The target is the transcription repressor NiaR from Synergistota, possibly a single domain of it.

Target sequence: MALNSVERRGSIRERLAASTAPLKGAELASLYSVSRQIIVQDIAVLRAEGAHIVATPQGYLLLTGGARANPTRTVMTRHKDPSEMEDELRIMVERGAKVINVVVEHPLYGEITGNLMLFTQEDVSRFMESMAENECEPLSKLTGGVHQHTLEIPDERTWASVIEGLREGGYLIEED

Starting minibinder: MTLDEAIKEFFKEMRKKEIYDQKEIKKLFLEKFKKYYEEGGFGGEKVDVDKFTIEEVQDLAQEFGAFSP

All structures here were computed, and every gain, loss or tie in binding is a prediction rather than a measurement.

The first candidate combined Y20->M and E63->M, and it ranked far below the starting design, which remained the reference. The binder's Y20, in a loop, had rested against target H106, Y109, I112 and L142. Its E63, in helix 3, had formed a salt bridge with target R36 and a hydrogen bond to the backbone of G25. Methionine offers neither an aromatic ring nor a charge. The candidate could not be placed reliably on the target, and the two substitutions' effects could not be separated.

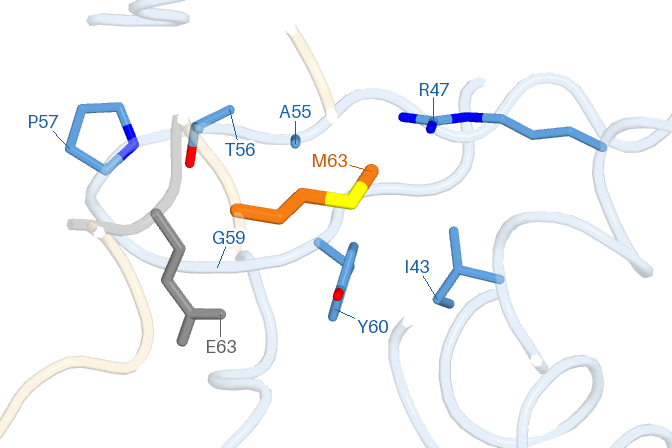
E63->M near target R47, A55 and Y60, with the old side chain in gray, the new one in orange and target residues in blue. Throughout, dashed lines are the polar contacts of just the one model drawn; the description keeps to bonds found in a majority of the models.

With K46->E and K51->E, the modelled interaction got stronger, and both substitutions were carried into a new reference. Neither loop lysine had kept a steady contact, and the glutamates only grazed the target, E46 at S35 and Q37, and E51 at Q37 and Q41. Elsewhere, binder R15 gained a hydrogen bond to the backbone of target N134, and binder E55 settled against A44. A more negative binder may suit the region around target R36 and R47, though neither glutamate formed a salt bridge.

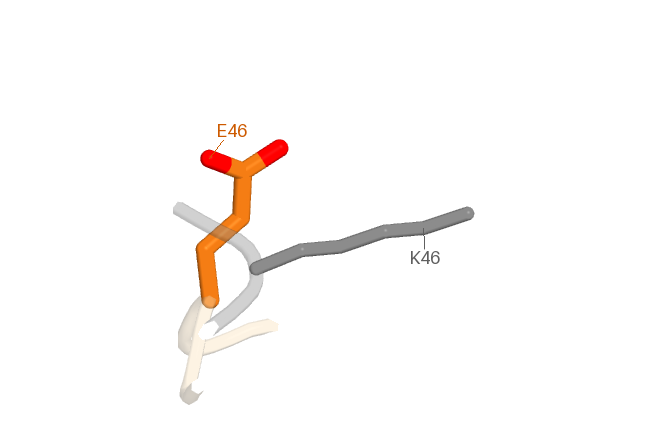
K46->E, with the old binder laid onto the new pose and no target residue close enough to draw.

F67->T scored far below the reference. The phenylalanine, in the binder's C-terminal loop, had lain against target I112 and L139. Threonine is smaller and more polar, and probably could not cover this hydrophobic patch. No dependable model of the complex emerged.

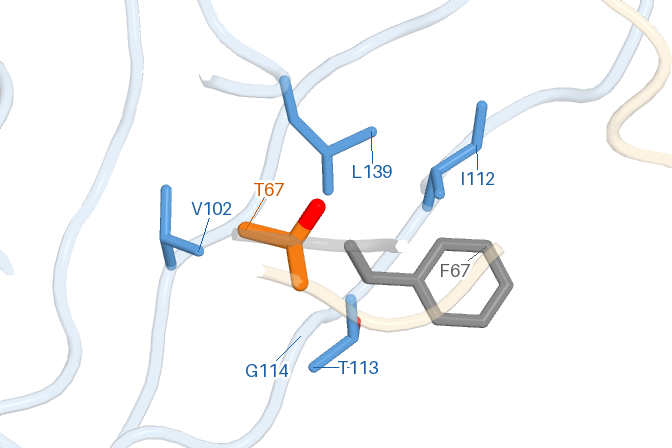
F67->T beside target V102, I112 and L139.

The candidate carrying L60->I and S68->T was expected to be a much weaker binder. In helix 3, L60 had touched target R36 and V40, whereas isoleucine reached only V40. In the tail, T68 kept the serine's contact with target M131 and its backbone hydrogen bond with L139, and added F127. Binder L3, F52 and E55 lost packing against target R36, V40 and A44, respectively. Both new residues branch next to the backbone, which may have disturbed the fit, but neither was tested alone.

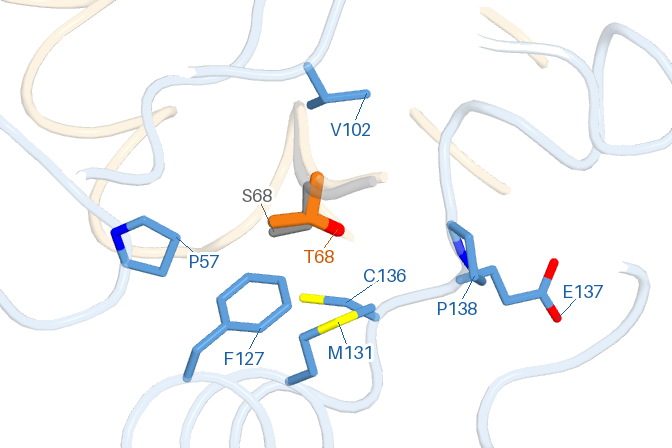
S68->T near target F127, M131 and P138.

F67->Y together with P69->H ranked about level with the reference, and neither was kept. Y67 still met target I112 but no longer L139. The terminal H69 retained target M85 and V102, while giving up the proline's contact with F127 and its backbone hydrogen bond with L139. Set against the threonine result, this suggested that an aromatic ring matters at position 67, although one substitution could have masked the other.

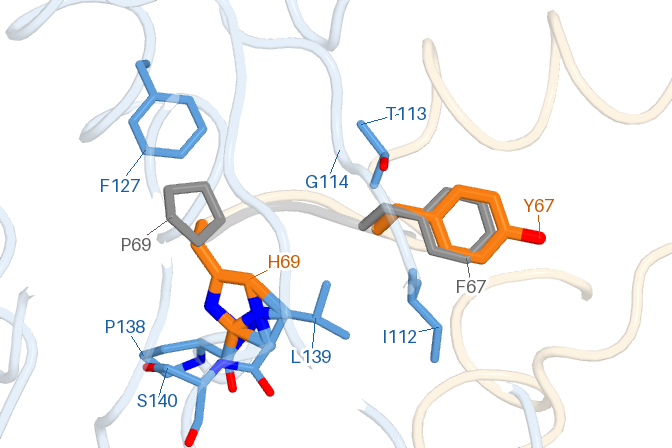
P69->H and F67->Y near target I112, F127 and L139.

K12->Y left the modelled interaction essentially unchanged, and the reference stood. The lysine, in helix 1, had formed a salt bridge with target E135, and tyrosine lay against that same residue instead. Binder F67 also lost touch with target L139. The salt bridge appeared replaceable, at least by this side chain.

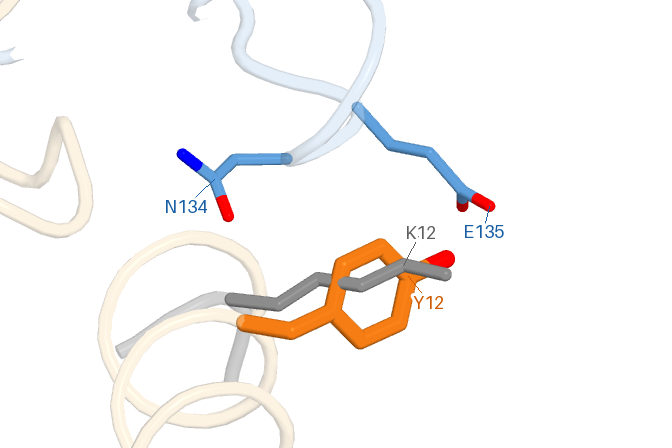
K12->Y beside target N134 and E135.

S68->K ranked lower than the reference. Lysine preserved the serine's contacts with target M131 and L139, reached C136 and P138, and hydrogen-bonded to the backbone of C136. However, binder K8 lost its hydrogen bond to the backbone of target E133, and binder F52 and E55 came away from V40 and A44. Accommodating a longer side chain may have shifted the binder, costing more at a distance than it gained locally.

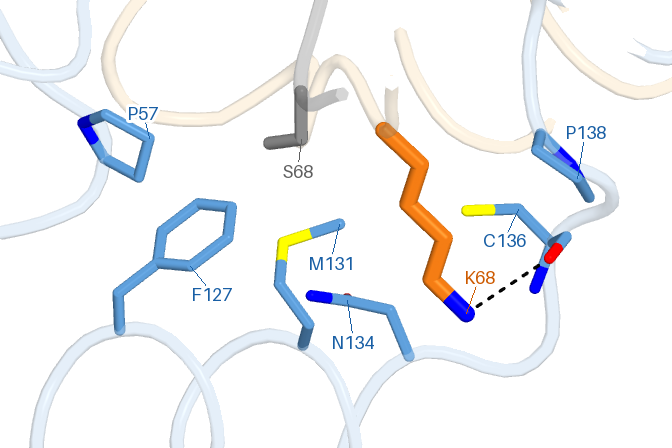
S68->K near target M131, C136 and P138.

Pairing F64->L with S68->D gave a candidate that scored far below the reference. F64, in helix 3, had rested on target R36, and S68 on target M131. Leucine removed an aromatic face from beside the arginine, while aspartate brought a charge into largely nonpolar surroundings. Either could have contributed, and the predicted placement was too uncertain to tell which.

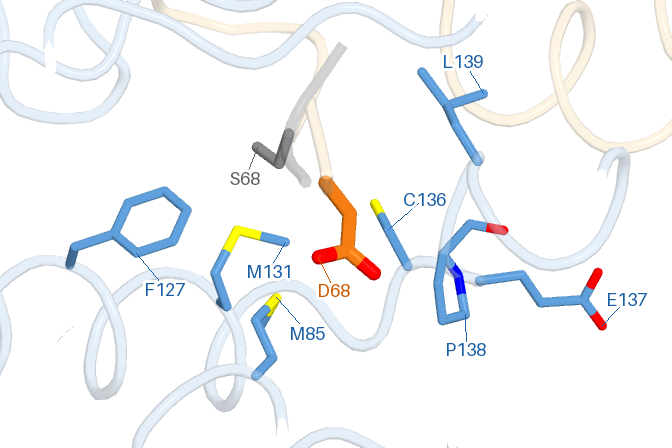
S68->D near target F127, M131 and L139.

F64->R, on its own, made the modelled interaction much weaker and left no trustworthy binding pose. An aromatic ring can associate favorably with an arginine such as target R36. The substitution presumably exchanged that attraction for repulsion between like charges.

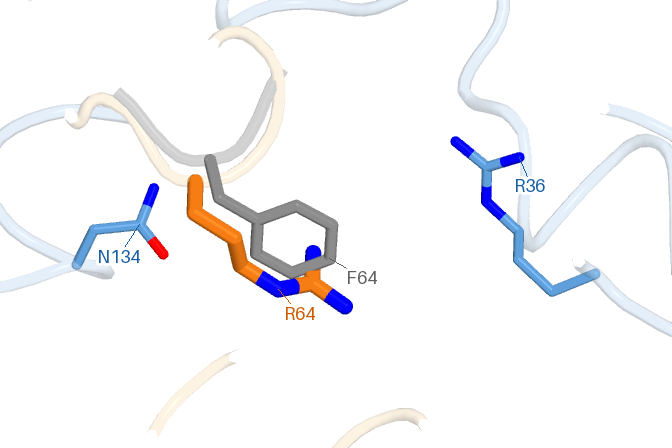
F64->R beside target R36 and N134.

F64->I also ranked far lower. Isoleucine lost the contact with target R36, showing only a backbone hydrogen bond to N134. Binder L3 left R36 too, K8 lost its bond to target E133, and R15 moved its hydrogen bond from the backbone of target N134 to that of E137. Hydrophobicity alone seemed insufficient here, pointing to the ring's flat shape or its attraction to a cation.

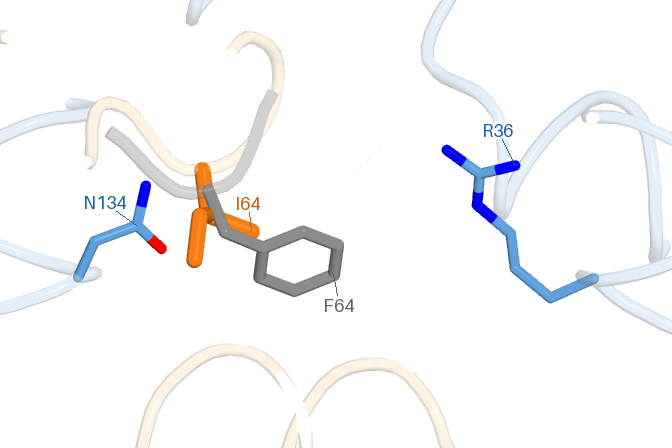
F64->I near target R36 and N134.

The F64->Y candidate was expected to be a weaker binder, though the drop was smaller than for the other replacements at this position. Tyrosine hydrogen-bonded to target R36 in place of the phenylalanine's packing. Along helix 3, binder E55, D59 and L60 lost contact with target A44, Y60 and R36, respectively, while E63 gained G59. Keeping the ring probably limited the loss, but the added hydroxyl may have nudged the helix out of position.

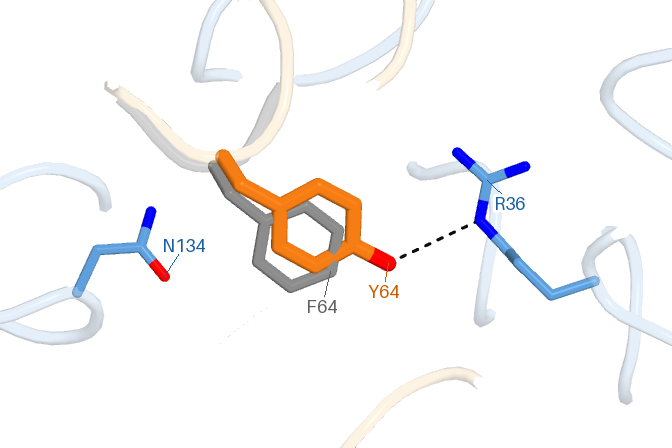
F64->Y with target R36 and N134.

Q58->M scored above the reference and replaced it. Neither glutamine nor methionine at this helix 3 position made steady contact with the target. The differences lay elsewhere: binder R15 traded its hydrogen bond to target N134 for bonds to the backbones of E137 and P138, and took up a contact with L139 as binder F67 lost one. Methionine may have steadied the helix or the binder's own packing, but any such effect was indirect.

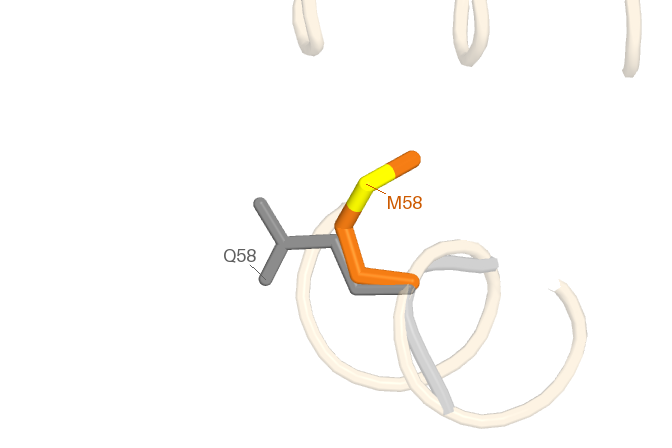
Q58->M, with no target residue close enough to draw.

R15->E combined with Y20->H ranked far lower, with no reliable placement on the target. R15, in helix 1, had touched target C136 and L139 and donated hydrogen bonds to the backbones of E137 and P138. A glutamate side chain cannot donate such bonds, and it would face an acidic loop. Histidine is smaller and more polar than Y20, which had spanned target H106, Y109, I112, L139 and L142. The loss could not be assigned to either substitution alone.

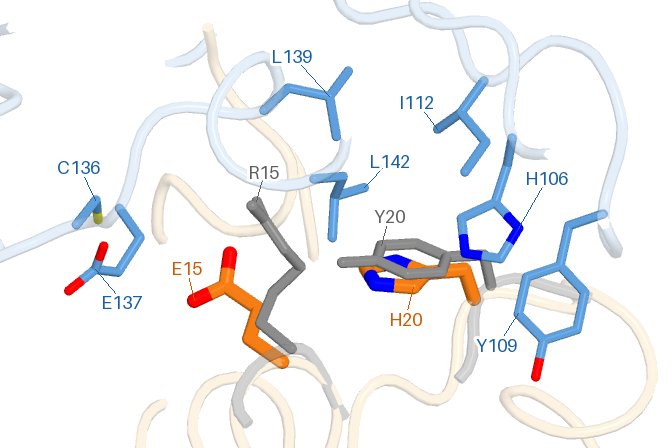
Y20->H and R15->E near target H106, Y109, I112, E137 and L139.

The modelled interaction got weaker with G44->P. Neither residue at this loop position held a steady target contact, but nearby binder D48 lost its backbone hydrogen bond to target Q37. Binder R15 also lost its bond to target P138, and E56 took over from E55 against target A44. Proline restricts the backbone far more than glycine does, so it may have reshaped the loop.

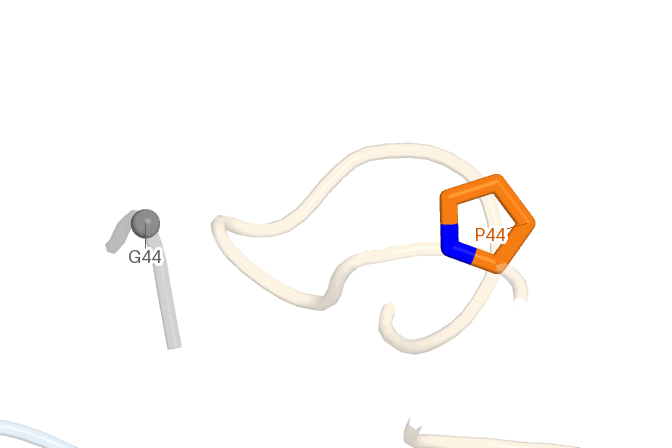
G44->P, with the old binder laid onto the new pose and no target residue near enough to show.

E63->G scored far below the reference, and its position on the target was uncertain. The glutamate had paired with target R36 and hydrogen-bonded to the backbone of G25, while its own backbone bonded to N134. Glycine removed the side chain and may also have loosened helix 3. Together with the earlier candidate containing methionine here, this suggested that the carboxylate is an important anchor.

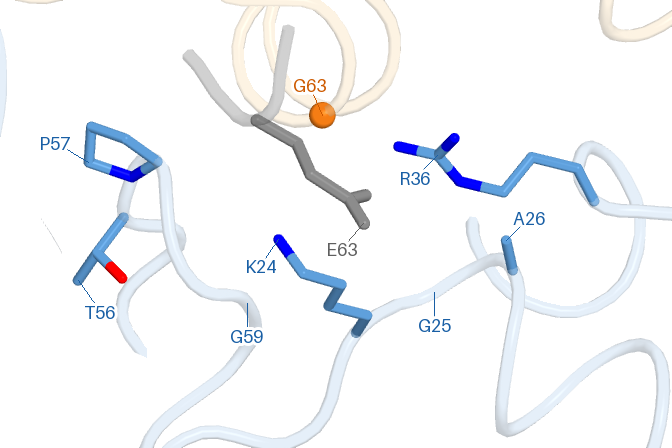
E63->G near target G25, A26 and R36.

K12->F was expected to be a much weaker binder. The lysine had packed against target E135 and formed a salt bridge with it, whereas phenylalanine turned to N134 and C136. Binder K8 lost its links to target E133 and E135, gaining a hydrogen bond to N134, and binder R15 lost its bond to P138. Since tyrosine had been tolerated, albeit in an earlier reference, loss of charge alone was an unlikely explanation. The position may need a polar tip that can stay beside E135.

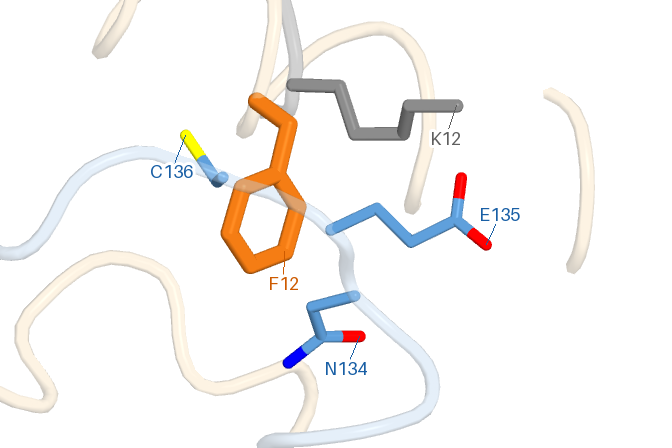
K12->F beside target N134, E135 and C136.

K35->E ranked higher and became the reference. This helix 2 position had no steady target contact before or after, so the contacts did not explain the gain. Like the earlier lysine replacements, it made the binder more negative, which might have helped through long-range electrostatics or the binder's own stability.

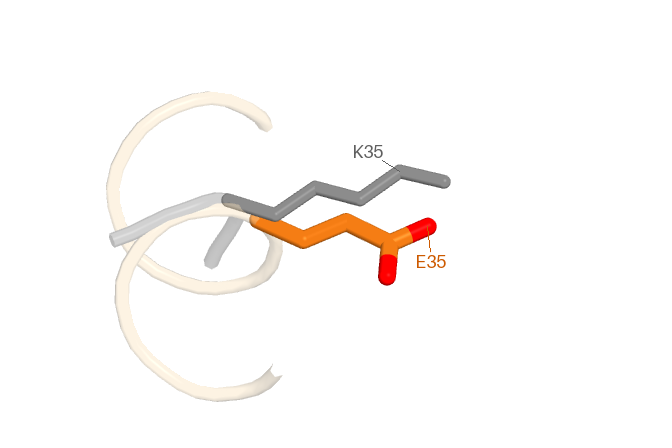
K35->E, with no target residue within drawing range.

That candidate was the best overall. It carried K35->E, K46->E, K51->E and Q58->M, ranked far above the starting design, and had a confidently predicted interface.

Final minibinder: MTLDEAIKEFFKEMRKKEIYDQKEIKKLFLEKFKEYYEEGGFGGEEVDVDEFTIEEVMDLAQEFGAFSP

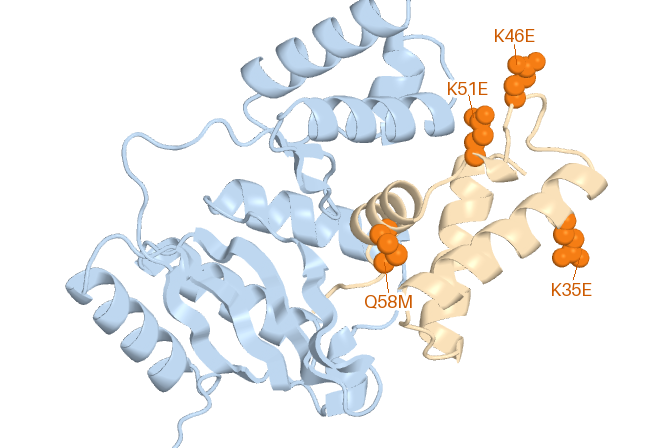
The whole final complex, with the target in pale blue, the binder in pale orange and side chains that differ from the start as orange spheres.

The predictions favored a binder whose helix 3 engages target R36 with a glutamate at 63 and a phenylalanine at 64. Glycine at 63 and arginine or isoleucine at 64 were very costly, and even tyrosine at 64 fell short. Binder L60 and D4 also met R36, while E55 and D59 paired with target R47 and Q62 bonded to the backbones of T113 and N115. Of these supporting residues, only L60 was varied, and never alone.

On the target's hydrophobic surface, the predictions favored an aromatic ring at binder position 67 against I112, and a small serine at 68 beside M131 and L139. The retained designs also kept P69 against target M85 and V102, and Y20 across H106, Y109, I112 and L142, though those binder positions were changed only in pairs. Facing the target's loop around E135, they kept basic residues at 8, 12 and 15. Tyrosine was tolerated at 12, but phenylalanine there should be avoided, as should proline at 44.

Every predicted gain came from positions with little or no target contact. The favored approach was to preserve the interface side chains, replace the peripheral lysines at 35, 46 and 51 with glutamate, and place methionine at 58.